Engineer: The target is a glutathione transferase from Alphaproteobacteria.

Target sequence: MKLYTAAFAPNPERVRMFLREKGVDDLEMVEMNIMEREHKSDDYRALSPFAQIPALELDDGRVLTESRAICRYLEGVYPEPNLFGVGYEETAFIEMWDRRVEFMFLLPLAWWIRHGHPAFTAIEKQIAELAPRGEKSFRFFAKWLDGELTSRDFVAGNRFTIADITAMASVGFARVAKWKPDADELPNLLAWRARMLARPCGQKG

Starting minibinder: MTLEEYLKIAEKMPNEYILEFFRIAIAQDGIDPKDILKALDQLSPEKAQVVKNVAEFFKDQLAED

Predicted structure:
Amino acid sequence: MKLYTAAFAPNPERVRMFLREKGVDDLEMVEMNIMEREHKSDDYRALSPFAQIPALELDDGRVLTESRAICRYLEGVYPEPNLFGVGYEETAFIEMWDRRVEFMFLLPLAWWIRHGHPAFTAIEKQIAELAPRGEKSFRFFAKWLDGELTSRDFVAGNRFTIADITAMASVGFARVAKWKPDADELPNLLAWRARMLARPCGQKG
Amino acid sequence: MTLEEYLKIAEKMPNEYILEFFRIAIAQDGIDPKDILKALDQLSPEKAQVVKNVAEFFKDQLAED
């Protein structure tokens, strides 16, 4: 298997965080470099028609895209530690929280940054209204999550799961918007972030 | 490539490639975004603003602690 990845992007980072939590060190990783054109060539577009990163090329030549789907595949290859749940109930509640973080935290953050950050003016047709809407939704979910963390240590329950990885990727990327959890407003989220930084997913790598 | 080599290429590069170009410079050649910000006077004023915005983006992502 071969993972096509890119540094400094939250979706590829989610897969790398996942692999660090699994203790995987033997998966071939290819950093995409469009200036060399090797990974944007016709060969790569045959593997990933939308030129999307990350992409997992399987040993049989099939290609899996969507960072969350890649993590689910890798859960089956590297089952320990379990990050998606055991049994239909735990799995469903982890899925619920991971989807909440994806759509109510990471996606609004992407709107806030891509439509509001000056680094994207040349590559994004910025829609002025999307940035403040994304910011509002992101901040609302951060406050909601802080409240949930009053009674538990992890996003989806009593243990570390894929939902924590998605939330950690989101909080990490939010720094480019000059946002981090405020100690007075979001004390539980700040404490949760400190716990995530102490884990493999929080290490540079 | 060195920072000076990246800046010479960036001056002539279409703006839509600048973000990815410096992502590679930082990720693969270890260029420090703070050094990019110190060297903006090697660029035309218009290109310097584009590169500044990009370097600040990566600096902020790296300045966690």

Analyst: All structures and changes in binding described here are computed predictions rather than measurements.

Engineer: The first step is L19Y, in the binder's helix 2, where leucine rests against target F120. What happens?

Analyst: Predicted binding is about unchanged, so the starting design remains the current lead. Tyrosine keeps F120 and reaches target I123, while binder A27 loses target F8. There seems to be room for a ring, but no reward.

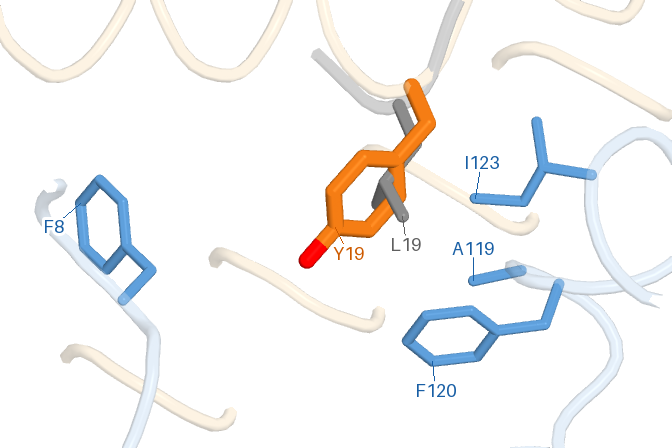
L19Y near target F8, A119, F120 and I123, with the old side chain gray, the new one orange and target residues blue. Only one of the repeated predictions is pictured each time, with dashes for its possible hydrogen bonds; some don't hold up in repeat predictions, and the text doesn't count them.

Engineer: In helix 4, binder D60 touches target V176 and forms a salt bridge with target K178. How does D60W fare?

Analyst: It comes out level in the prediction and is not kept. Tryptophan lies against K178, giving up the charge pair and V176, which suggests the salt bridge is dispensable.

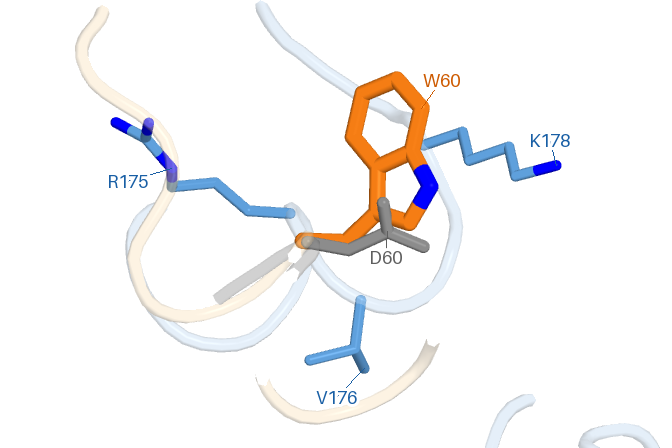
D60W beside target R175, V176 and K178.

Engineer: What about A27L, in helix 2, where alanine sits against target F8?

Analyst: That is a large predicted loss. Leucine meets target A7 and E31 instead of F8, and binder Q28 loses its contact with E31. The space beside F8 probably fits a methyl group but little more.

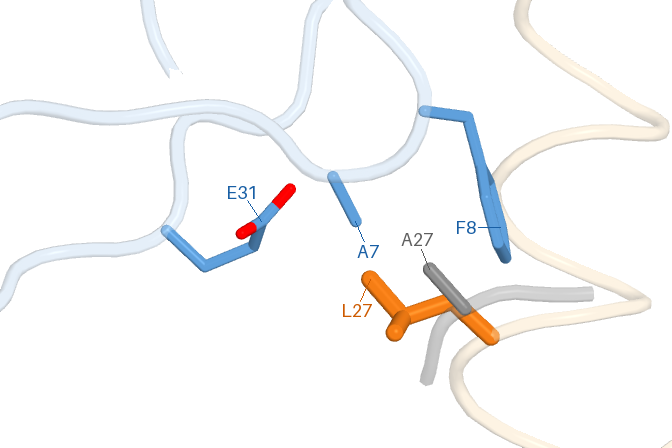
A27L with target A7, F8 and E31.

Engineer: Binder Q61, in helix 4, contacts target F8, F173 and V176. What does Q61L do?

Analyst: It is predicted to boost binding and becomes the current lead. Leucine touches the same residues. They are all hydrophobic, so a nonpolar side chain likely suits them better than an amide, which is costly to take out of water.

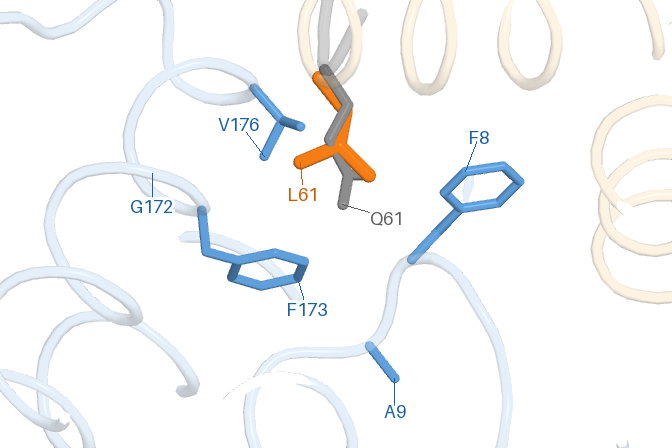
Q61L among target F8, A9, G172, F173 and V176.

Engineer: In helix 2, binder E20 leans on target I34 and hydrogen-bonds to its backbone. How does E20L compare?

Analyst: It comes out behind the current lead in the prediction. Leucine touches target I34, L47 and F50 but cannot make that hydrogen bond, and binder R23 loses its bond to target A7. The new contacts may not repay those losses, though the cause is uncertain.

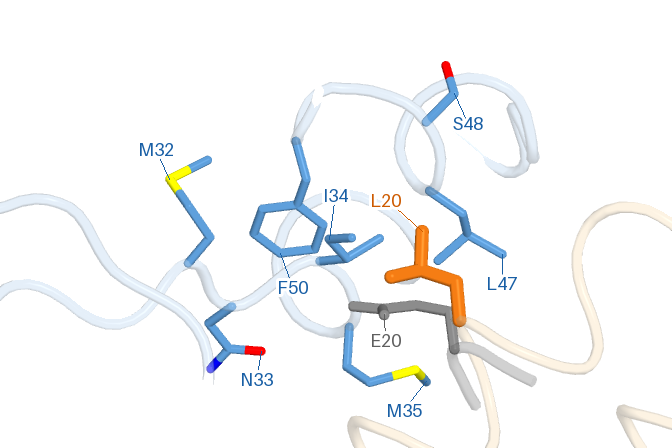
E20L near target I34, M35, L47 and F50.

Engineer: Next is F21L+Q28K, both in helix 2. Binder F21 has no consistent target contact in the current lead, and Q28 only grazes target E31.

Analyst: The pair brings a predicted gain and joins Q61L in the current lead. L21 also lacks a consistent contact, K28 settles against E31, and binder L19 reaches target I123. A positive charge near glutamate may help, but neither edit can be credited separately.

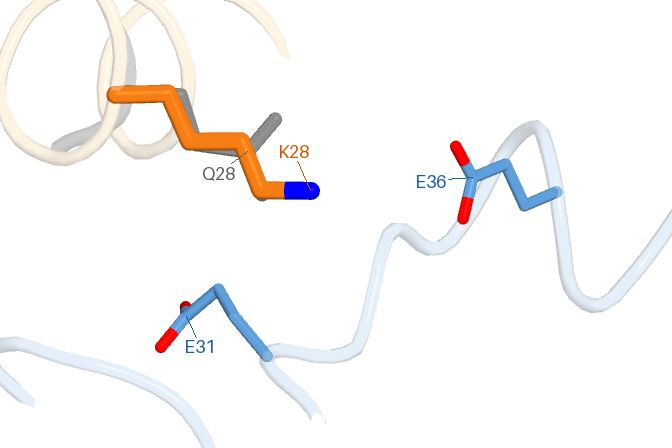
Q28K with target E31 and E36.

Engineer: Binder Y17, in helix 2, touches target M35 and hydrogen-bonds to target E38. What follows from Y17N?

Analyst: The prediction hardly moves, and the current lead stays. Asparagine only brushes M35, while binder E16 picks up target A122. The tyrosine's contacts appear nonessential.

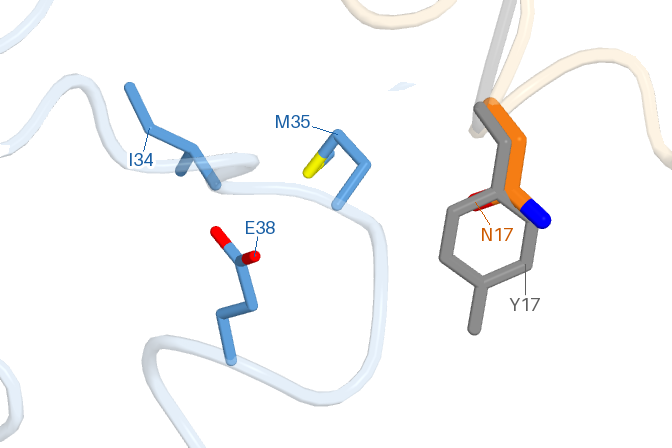
Y17N beside target I34, M35 and E38.

Engineer: And E16W+E20I, in the same helix? Binder E16 skims target A122 and I123, while E20 bonds to the backbone of target I34.

Analyst: Together they are predicted to diminish binding. Tryptophan rests on A122, and isoleucine touches I34 without the hydrogen bond. Binder R23 again loses its bond to target A7. Either edit could be responsible.

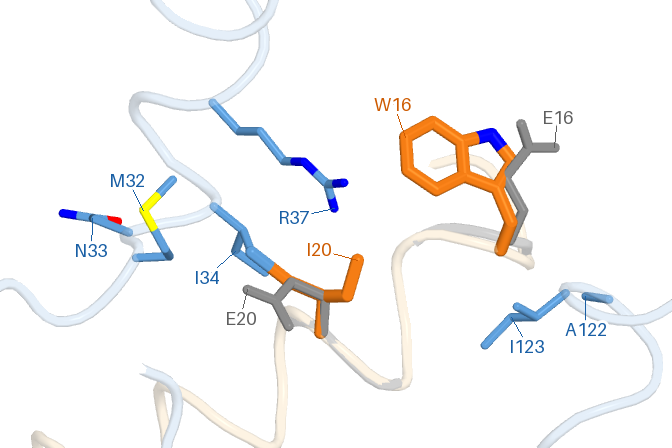
E16W+E20I near target N33, I34, A122 and I123.

Engineer: Consider R23Y+L61G. Binder R23, in helix 2, touches target A6, bonds to the backbones of A7 and M32, and pairs with E31's charge. Binder L61 covers target F8, F173 and V176.

Analyst: This step comes out far behind in the prediction. Tyrosine hydrogen-bonds to A7 and E31 and adds target F8 and F50, but the salt bridge and M32 bond disappear. Glycine leaves the hydrophobic patch, making only a backbone bond to target R175, and may loosen helix 4. Both edits plausibly hurt.

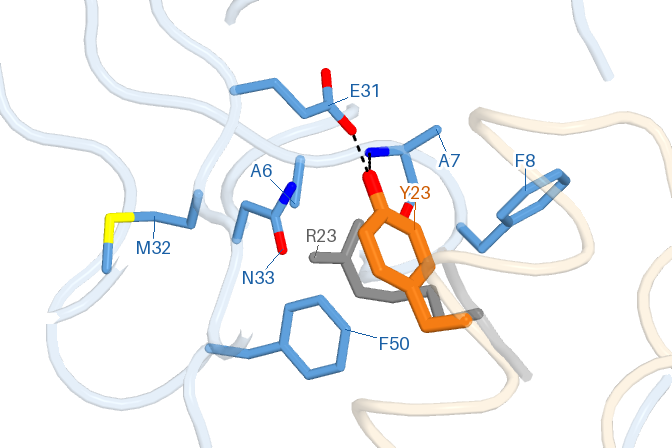
R23Y among target A6, A7, F8, E31, M32 and F50.

Engineer: Binder A63, in a loop, hydrogen-bonds through its backbone to target R175. Does A63E change anything?

Analyst: Predicted binding holds steady, so alanine stays. Glutamate makes the same backbone bond, which presumably depends little on the side chain.

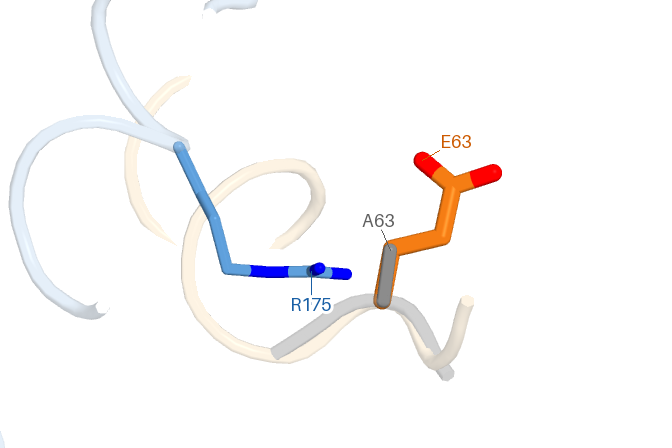
A63E beside target R175.

Engineer: What of E20Y+A63D, replacing the binder residues that bond to target I34 and R175, respectively?

Analyst: It roughly ties with the current lead in the prediction and is not adopted. Aspartate keeps the R175 bond, and tyrosine touches target I34 and I123. The I34 hydrogen bond goes, as does binder R23's bond to target A7, so neither seems indispensable. New contacts, including a salt bridge from binder K28 to target E36, may compensate.

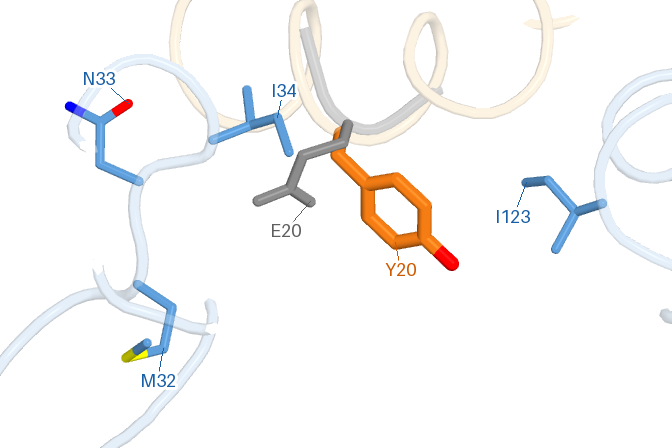
E20Y with target M32, N33, I34 and I123.

Engineer: How about K28Q+F57M? Binder K28 lies against target E31, and F57, in helix 4, sits among target H117, A119, F120, F173 and V176.

Analyst: The result is a predicted loss. Glutamine keeps E31 and hydrogen-bonds to target N33. Methionine retains the ring's partners except F173, which binder L61 also loses. Poorer filling of that aromatic patch is a possible cause, though the lysine's removal could matter too.

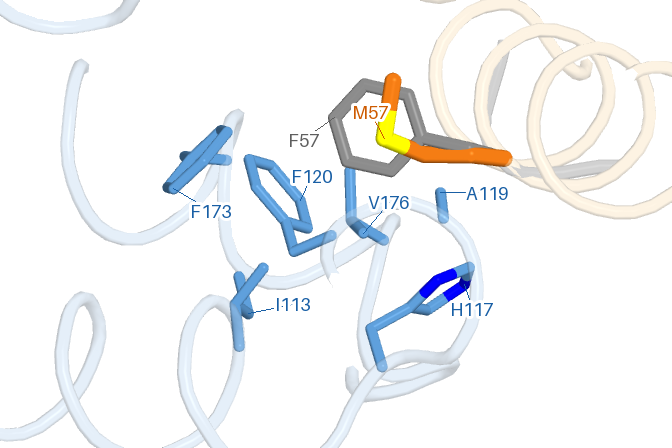
F57M among target I113, H117, A119, F120, F173 and V176.

Engineer: Binder loop residue E64 has only a glancing contact with target R175. What does E64Q give?

Analyst: No appreciable predicted change, so the current lead stands. Glutamine just brushes target R175 and K204, probably too lightly to matter.

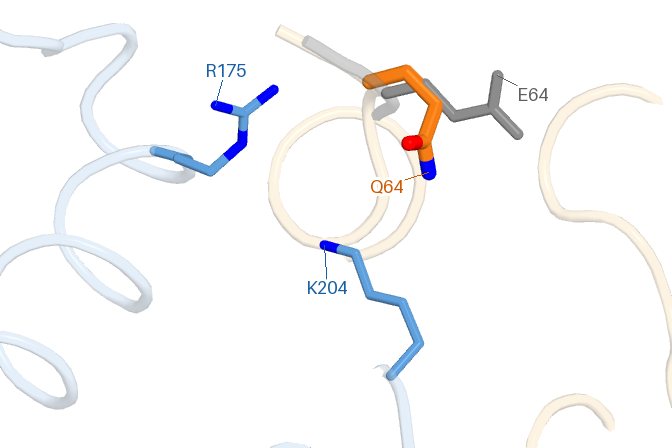
E64Q near target R175 and K204.

Engineer: Then L19F+L62V. Binder L19 touches target F120 and I123, and L62, in helix 4, touches target F8.

Analyst: The prediction is about even, and neither edit is kept. Phenylalanine adds target A119 to the existing contacts, and valine still reaches F8. Both positions seem to tolerate other hydrophobic shapes.

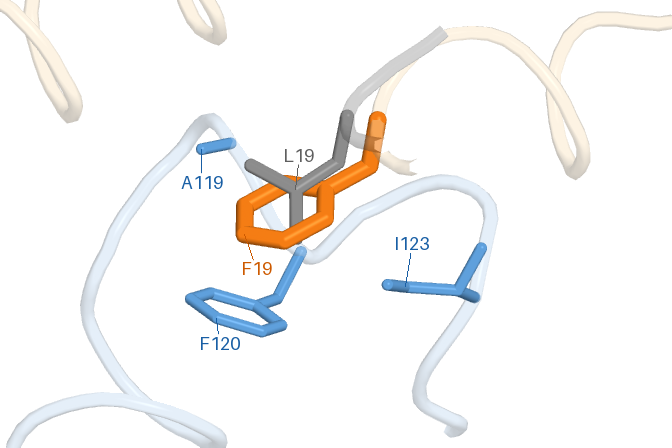
L19F against target A119, F120 and I123.

Engineer: What about F57W alone, where the binder's phenylalanine meets target H117, A119, F120, F173 and V176?

Analyst: It is predicted to diminish binding. Tryptophan gains target I113 but, like methionine, loses F173. That suggests the patch favors phenylalanine's particular shape over extra bulk.

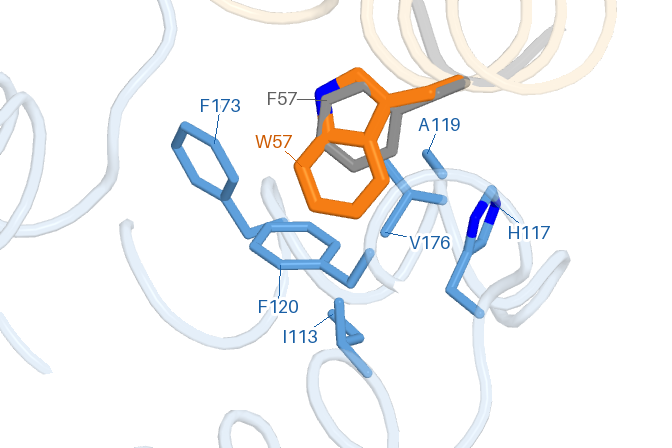
F57W among target I113, H117, A119, F120, F173 and V176.

Engineer: And E20V+L62D? Binder E20 bonds to the backbone of target I34, and L62 rests on target F8.

Analyst: The predicted loss is large. Valine touches I34 without bonding, and binder R23 loses its bonds to target A7 and M32. Aspartate leaves F8, making a backbone bond to target K204 instead. A charge probably suits F8's ring poorly, but the two edits' effects cannot be separated.

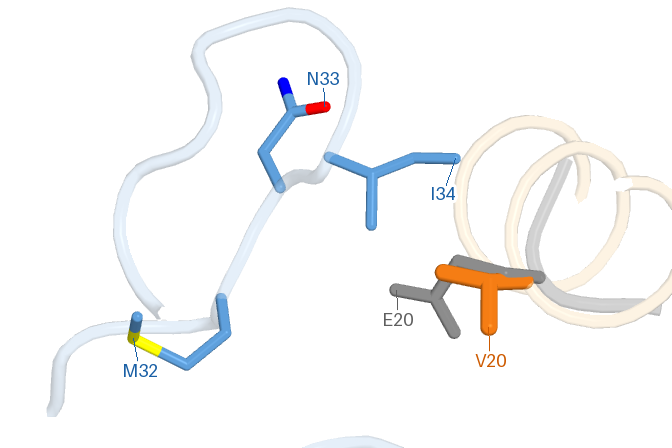
E20V beside target M32, N33 and I34.

Engineer: Which design is best overall?

Analyst: The one carrying F21L+Q28K+Q61L. It comes out far ahead of the start in the prediction, with a confidently modelled interface.

Final sequence: MTLEEYLKIAEKMPNEYILELFRIAIAKDGIDPKDILKALDQLSPEKAQVVKNVAEFFKDLLAED

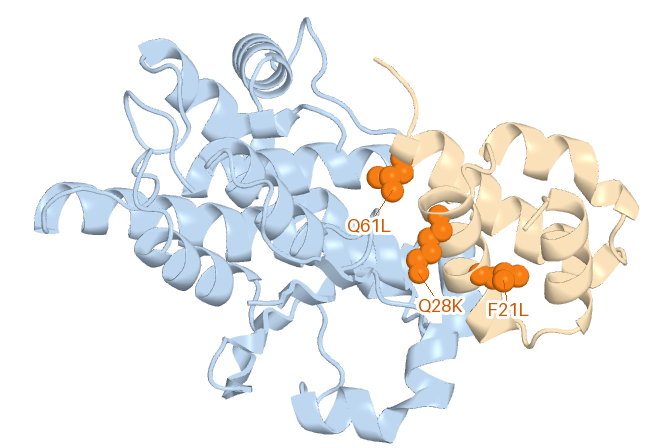
The final complex, with the target pale blue, the binder pale orange and side chains that differ from the start as orange spheres.

Engineer: What does this target want from a binder?

Analyst: The predictions favor well-fitted hydrophobic side chains over target F8, F173 and V176. On the binder, that means leucine at 61, phenylalanine at 57, leucine or valine at 62 and a small residue at 27, with I26 and F58 also surrounding F8. Beside that patch, the favored design keeps binder R23 bonded to the target backbone and E31, with K28 nearby, although K28's gain appears only together with L21. Binder position 19 accepts leucine or an aromatic ring, and the edits at 17, 60, 63 and 64 make little difference.

The predictions disfavor leucine at binder positions 20 and 27 and tryptophan at 57. Paired edits also caution against isoleucine or valine at 20, replacing R23, glycine at 61 and aspartate at 62. Extra contacts alone do not ensure a predicted gain, and matching the target's shape and chemistry appears to matter more.